Single replacements in a minibinder against a DUF3168 protein

The target is a DUF3168 domain-containing protein from Hyphomicrobiales, possibly just one domain of it.

Target sequence: MADPSLALQGVIYNRLKADCPSVAGRVYDRPPQAVAFPYIGLGESQTVDDSADCIDGVEIFLTLHAWSRVGGQVEVKTVASEIRSSLHEAELDLGPAWHFHLIEHRSTNVMNDPDGVTAHAVVTLRALIDAR

Starting binder: RRIRVDMARPIREVRLKSEYENKKGNTIYDLNVYTEDGDRIRLIVGQKPSGEQAVKVYDPKDRASSENVKVTID

Predicted structure:
Amino acid sequence: MADPSLALQGVIYNRLKADCPSVAGRVYDRPPQAVAFPYIGLGESQTVDDSADCIDGVEIFLTLHAWSRVGGQVEVKTVASEIRSSLHEAELDLGPAWHFHLIEHRSTNVMNDPDGVTAHAVVTLRALIDAR
Amino acid sequence: RRIRVDMARPIREVRLKSEYENKKGNTIYDLNVYTEDGDRIRLIVGQKPSGEQAVKVYDPKDRASSENVKVTID
Repeated sequence: MADPSLALQGVIYNRLKADCPSVAGRVYDRPPQAVAFPYIGLGESQTVDDSADCIDGVEIFLTLHAWSRVGGQVEVKTVASEIRSSLHEAELDLGPAWHFHLIEHRSTNVMNDPDGVTAHAVVTLRALIDAR
Repeated sequence: RRIRVDMARPIREVRLKSEYENKKGNTIYDLNVYTEDGDRIRLIVGQKPSGEQAVKVYDPKDRASSENVKVTID
């Protein structure tokens, strides 16, 4: 079975650019050298077989990162909340090869960097997708 | 079409979201199951032309699973 993770990443990328105004379109797979804050980084993904007899499917775990550099955690928590609102239980269209079942928010962890200025949120999502 | 779902959660309603035939020739039933306590459980039922079935279950409270869910489709 092919892996829908690229299709899922593309849909998430476009959706976050539209739904997360705090980052002003700054959603990156690889952030530019002189990145402006705040921004969302596309992180690791893991595709795990989730097939049953007669159903070919996968479970995809995704990590998204929010970065803020204004001191404190208010801005990064705002971005993380926008991410969750955009994606939790969203109905995504991955194209005709795939049947999309669900995407859900699993966790958000917020932390400060040692520099006292940069804050970081790690947002974890789970998606279930079958092949048509 | 009549669909009945038996599971270890108090069920309020079952709705068929979609029904399609996949490339392997199996019929796939994508179901929303709404519980009395306000959860939505996702059930994906595959049925071979022979009538043999498999069920995939997503329950946000992790109480229902493929081993304890029964689906009847008439």

All structures and all gains or losses in binding described here come from computation, and none has been checked by experiment.

The first step, N22Q in the binder's second strand, is predicted to diminish binding. Binder N22 hydrogen bonds to the backbone of target C54 and rests against target R132. Glutamine has the same amide on a longer arm, and it reaches the backbone of target D56 and A131 instead. The new bonds apparently do not make up for leaving C54, and the starting design remains the parent sequence.

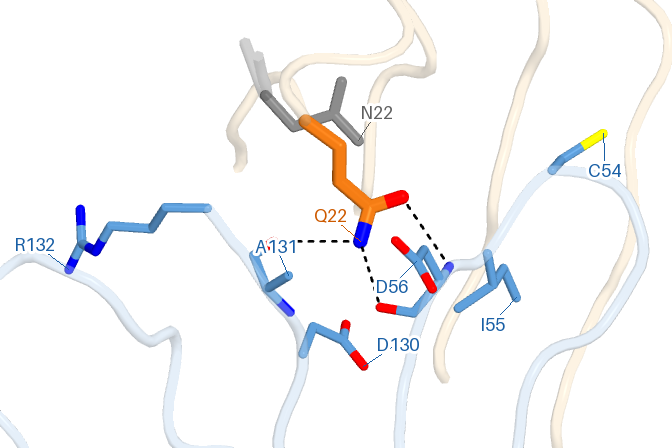
N22Q, with the old side chain in gray, the new one in orange and target residues, including C54, D56, A131 and R132, in blue. Each close-up shows one of several predicted models, with close polar atoms joined by dashes; a bond that most other predictions lack is treated as absent in the text.

With I44H, in the fourth strand, predicted binding is reduced. Binder I44 lies against target H101. Histidine keeps that contact and adds hydrogen bonds to target H101 and D130. A polar group must shed water to form such bonds, so a plausible reading is that they are worth less here than a nonpolar surface. I44 stays.

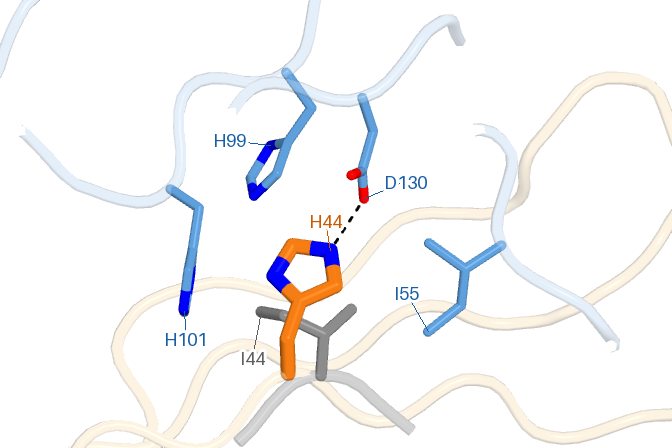
I44H with target I55, H99, H101 and D130.

R42N, on the same strand, gives a poorer predicted binder. Binder R42 lies along target L102 and donates a hydrogen bond to the backbone of target H101. Asparagine still touches L102 but loses the bond, probably for lack of reach, and it also removes a positive charge facing an acidic target. It is not kept.

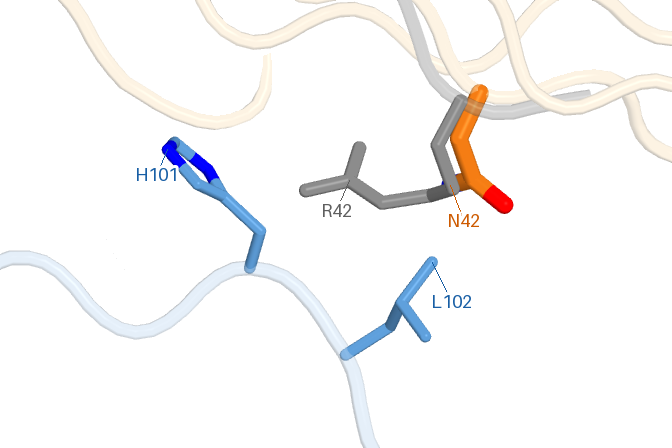
R42N beside target H101 and L102.

The replacement N22D is predicted to diminish binding and is dropped. Aspartate is about the size of asparagine but cannot donate a hydrogen bond to a backbone carbonyl, and it only grazes target C54. Binder N26 also loses its bond to C54, and binder K24 its salt bridge to target D56. A negative charge near this acidic loop likely unsettles the neighbors too.

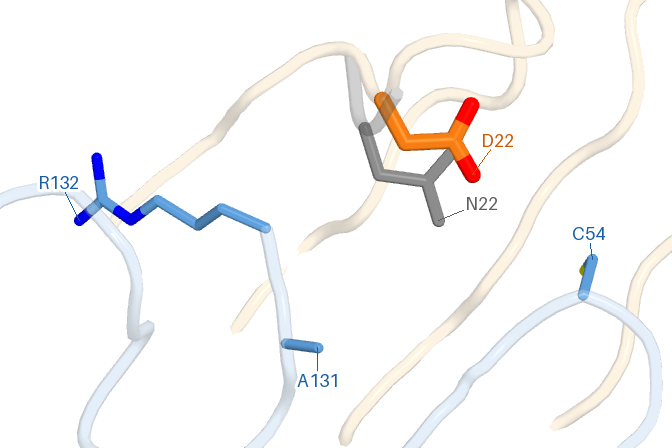
N22D with target C54, A131 and R132.

A54S, in the fifth strand, is predicted to boost binding. Binder A54 merely sits against target D53, whereas serine's hydroxyl hydrogen bonds to the backbone of target C54. Binder K24 also picks up a bond to the backbone of target D53. Serine seems to satisfy a polar group on the loop while adding very little bulk. This design becomes the parent sequence.

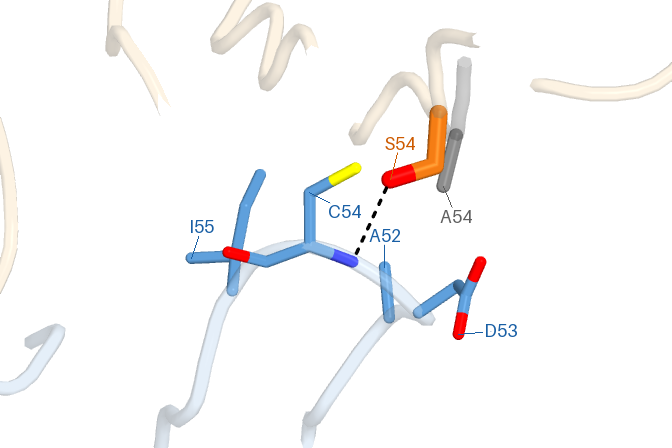
A54S next to target A52, D53, C54 and I55.

On the new parent sequence, N22Q is a poorer predicted binder. The amide again leaves target C54 for the backbone of target D56 and A131, and binder K24 loses its recently gained bond to target D53. Having binder S54 on the loop does not appear to free N22 from its job, so the asparagine stays.

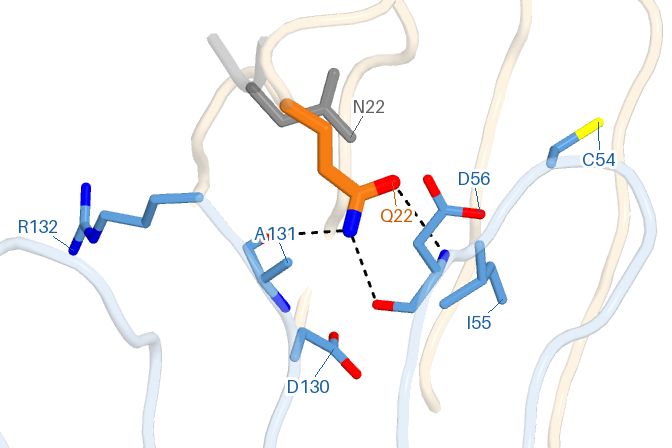
N22Q among target C54, I55, D56, A131 and R132.

K56E, in the fifth strand, sharply reduces predicted binding. Binder K56 forms salt bridges with target D50 and D130, hydrogen bonds to the D50 backbone, and lays its carbon chain against target A52 and I55. Glutamate retains only the I55 contact and puts a negative charge close to D50. Attraction has presumably turned into repulsion, and the replacement is discarded.

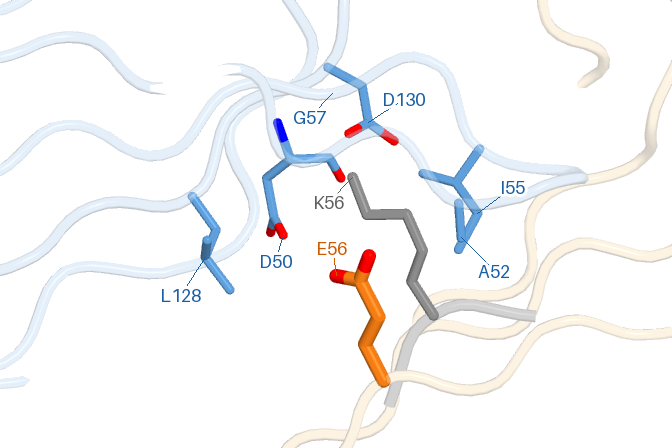
K56E with target D50, A52, I55 and D130.

K56M is also predicted to diminish binding greatly. Methionine is a fair mimic of lysine's carbon chain and fits against target D50, A52 and I55, but it makes neither the salt bridges nor the backbone bond. Since there is no repulsion to blame this time, the two replacements together suggest that the charged amino group itself is what matters. Binder K56 is retained.

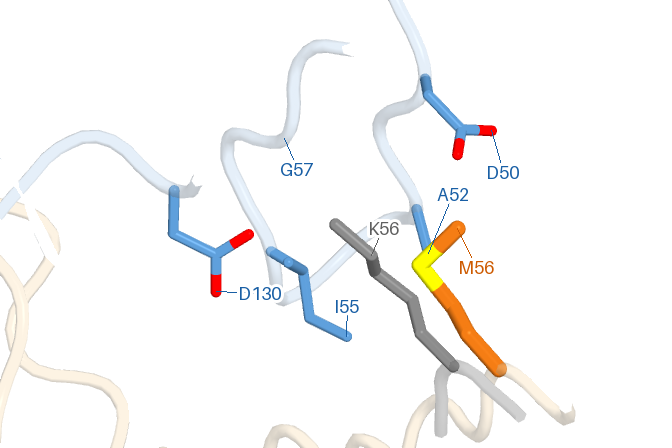
K56M with target D50, A52, I55 and D130.

S18R, in the second strand, leaves predicted binding essentially unchanged. Binder S18 only brushes target H99, while arginine reaches the backbone of target F100 and bonds to it. Meanwhile binder D30 loses its hold on H99, and binder Y20 slips off target R132. The gain and the losses may simply cancel, and the parent sequence keeps its serine.

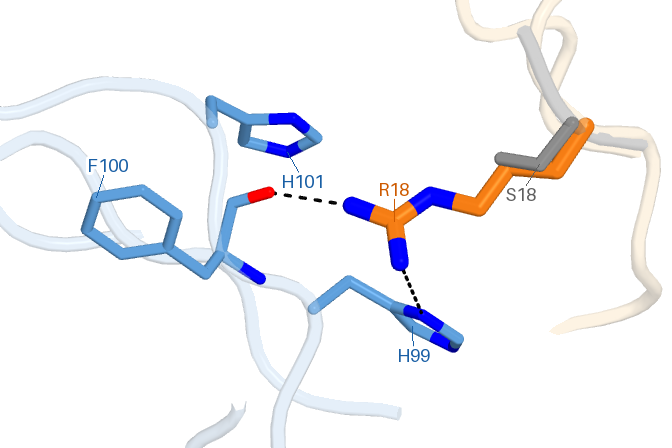
S18R near target H99, F100 and H101.

Predicted binding is about the same with R40K, in the fourth strand. In this parent sequence binder R40 makes only glancing contact with target E89 and E91, and lysine finds no lasting partner at all. The charge is conserved and there seems to be little contact to lose. R40 carries on.

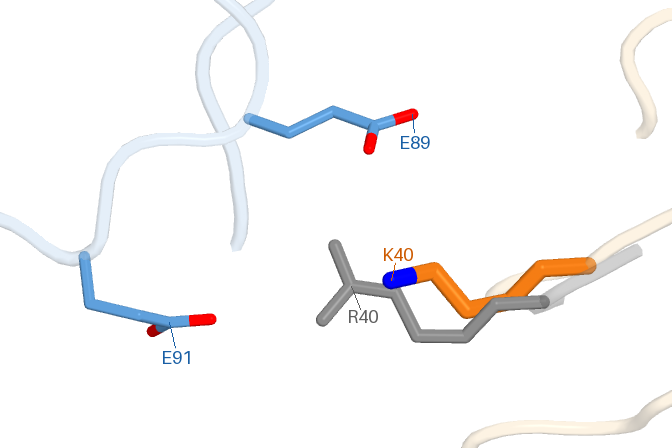
R40K near target E89 and E91.

R42K yields a better predicted binder. Lysine preserves the bond to the backbone of target H101 and the contact with target L102, while giving up arginine's other contacts with H101. Binder D30 now bonds to and rests against H101, and binder K17 reaches its backbone. Unlike the asparagine tried earlier, lysine remains long and positive, and its slimmer tip may leave these neighbors more room. The parent sequence now carries A54S and R42K.

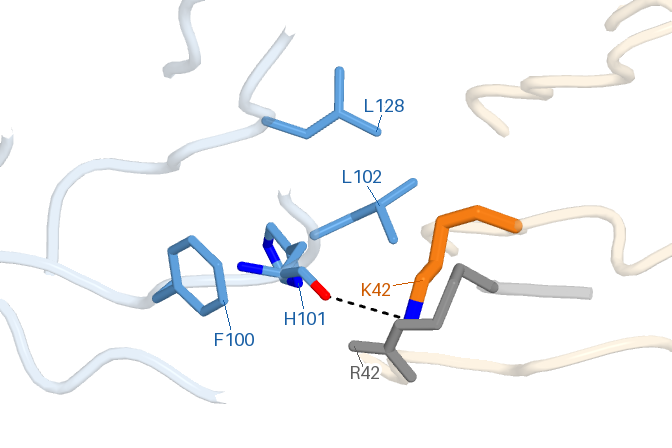
R42K with target F100, H101, L102 and L128.

When N22Q is made on this background, predicted binding is reduced. Glutamine makes the same switch from target C54 to target D56 and A131. Binder K48 also loses its salt bridge to target D53, and binder K56 its bridge to target D130, which hints that the longer side chain shifts how the binder sits. It is not adopted.

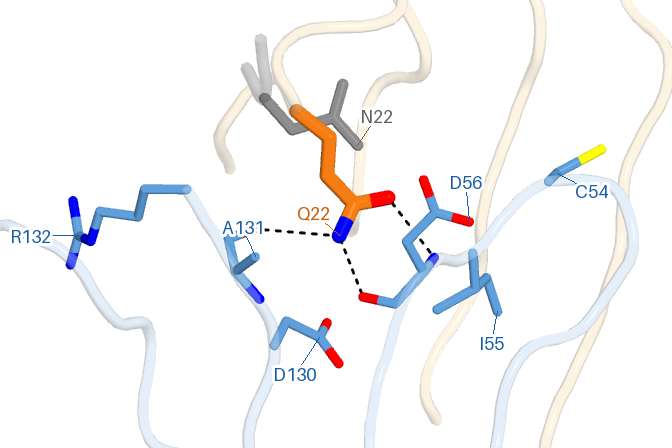
N22Q with target C54, D56, D130 and A131.

Y58Q, in the fifth strand, makes a much poorer predicted binder. Binder Y58 hydrogen bonds to target D50 and presses against both D50 and target L128. Glutamine instead touches target L102 and bonds to target R126. Tyrosine probably suits this spot because its broad ring covers the leucine while its hydroxyl serves the aspartate, and a flexible amide does neither here. The tyrosine stays.

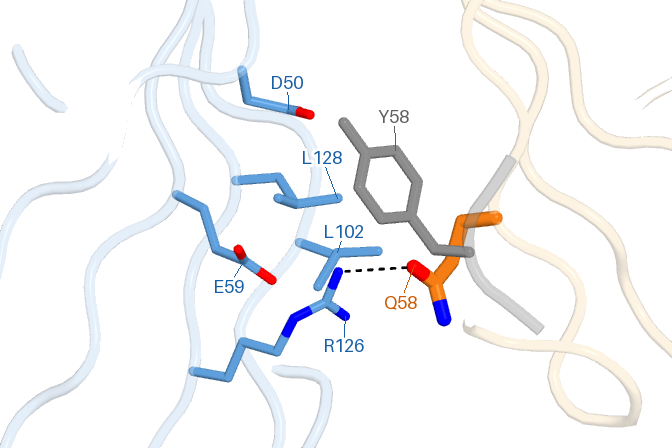
Y58Q among target D50, E59, L102, R126 and L128.

I44Q is predicted to diminish binding substantially. Where binder I44 leans on target H101, glutamine touches both H101 and target I55 and hydrogen bonds to target D130. Binder K56 and Y58, however, no longer sit snugly against target D50. Both polar replacements at this position gain a bond to D130 and both fare worse, which points to a preference for a nonpolar side chain. I44 is kept.

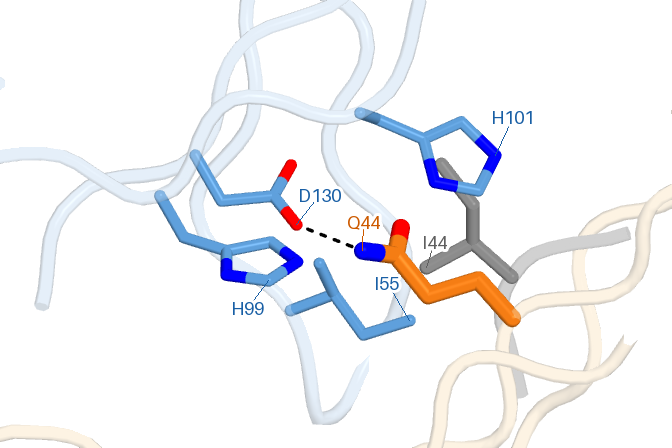
I44Q with target I55, H99, H101 and D130.

With N26I, in the third strand, predicted binding is reduced. Binder N26 both touches target C54 and hydrogen bonds to its backbone, and isoleucine can only do the touching. Binder N22 loses its own bond to C54 as well. The two asparagines appear to work together in holding this loop, so the parent sequence is left as it is.

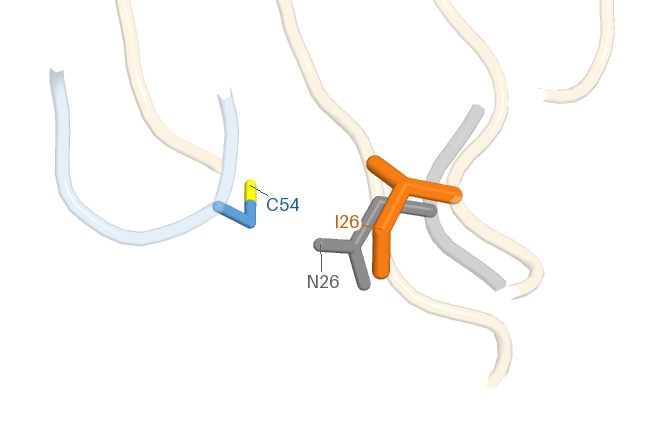
N26I beside target C54.

K48G, in the fourth strand, is predicted to boost binding. Binder K48 forms a salt bridge with target D53 and lies against target C54, whereas glycine hardly meets C54. Elsewhere, binder E52 is no longer close to the like charge of target D53, and binder Y20 gains a hydrogen bond to target D130. Relief of that repulsion may outweigh an exposed salt bridge, though the contacts do not fully explain the result. K48G joins A54S and R42K in the parent sequence.

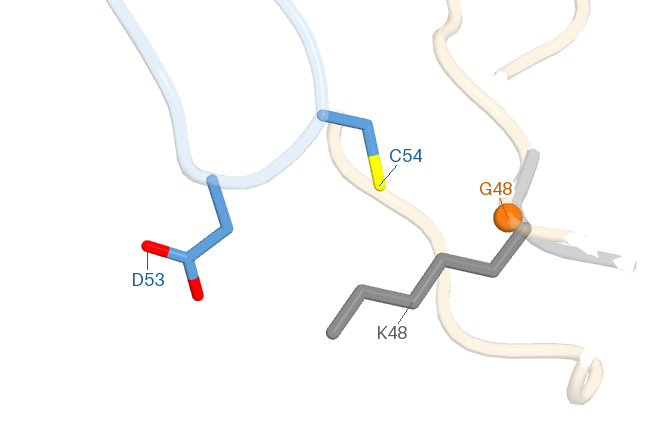
K48G next to target D53 and C54.

Added to these three replacements, N22Q greatly reduces predicted binding. The amide once more abandons target C54 for target D56 and A131. Farther away, binder R40 trades its contacts with target E89, L102 and E104 for a salt bridge to target E91. The same local switch accompanies a loss on every background, which suggests that asparagine's shorter reach is the one that fits. N22 remains.

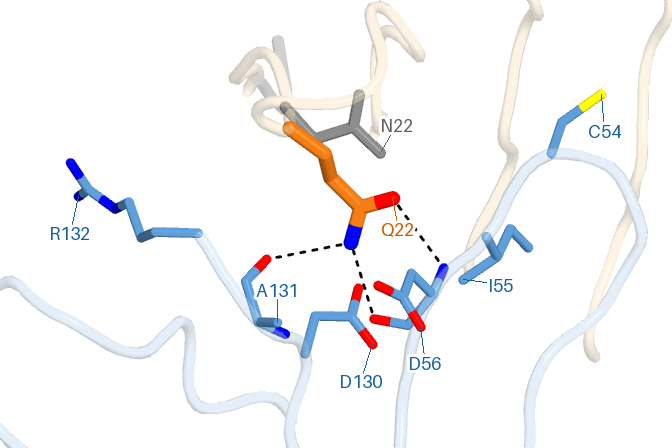
N22Q with target C54, I55, D56 and A131.

Q53R, in the fifth strand, is a poorer predicted binder. Binder Q53 scarcely touches target C54, and the same goes for arginine, so the added positive charge finds no acidic partner. Binder R40 loses its contacts with target L102 and E104, but nothing at position 53 itself accounts for the decline. The replacement is set aside.

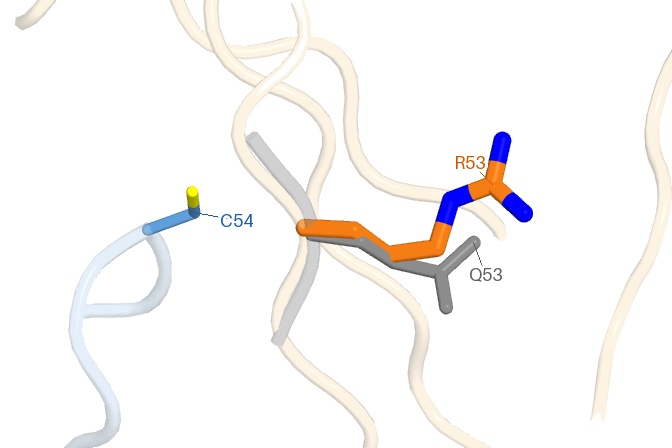
Q53R beside target C54.

The best design overall carries R42K, K48G and A54S, and it is a much better predicted binder than the start, with a confidently modelled interface.

Final binder: RRIRVDMARPIREVRLKSEYENKKGNTIYDLNVYTEDGDRIKLIVGQGPSGEQSVKVYDPKDRASSENVKVTID

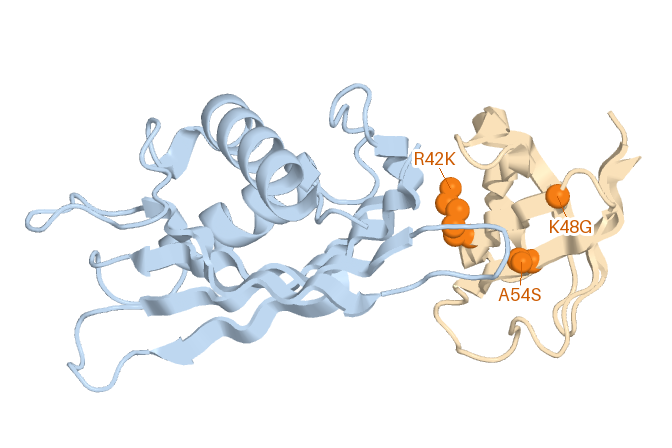
The whole final complex, with the target in pale blue, the binder in pale orange and the side chains that differ from the start as orange spheres.

For this target, the predictions favor short polar side chains that bond to the backbone around target C54: asparagine at binder positions 22 and 26, and serine at 54. They strongly favor lysine at binder 56, pairing with target D50 and D130, and tyrosine at 58, bridging target D50 and L128. Binder 44 does best with the nonpolar isoleucine against target I55 and H101. Binder 42 prefers a long, slim, positive side chain along target L102, although its bond to the H101 backbone comes and goes between models. Glycine is favored over lysine at binder 48, while 18 and 40 tolerate the replacements tried.

The predictions argue against lengthening or charging binder 22, removing the amide at 26, shortening 42 to asparagine, making 44 polar, and giving up the charge at 56 or the ring at 58. Positive charge is no general remedy on this acidic surface, as binder positions 48 and 53 show, and a new hydrogen bond tends not to help when it displaces a contact that already fits.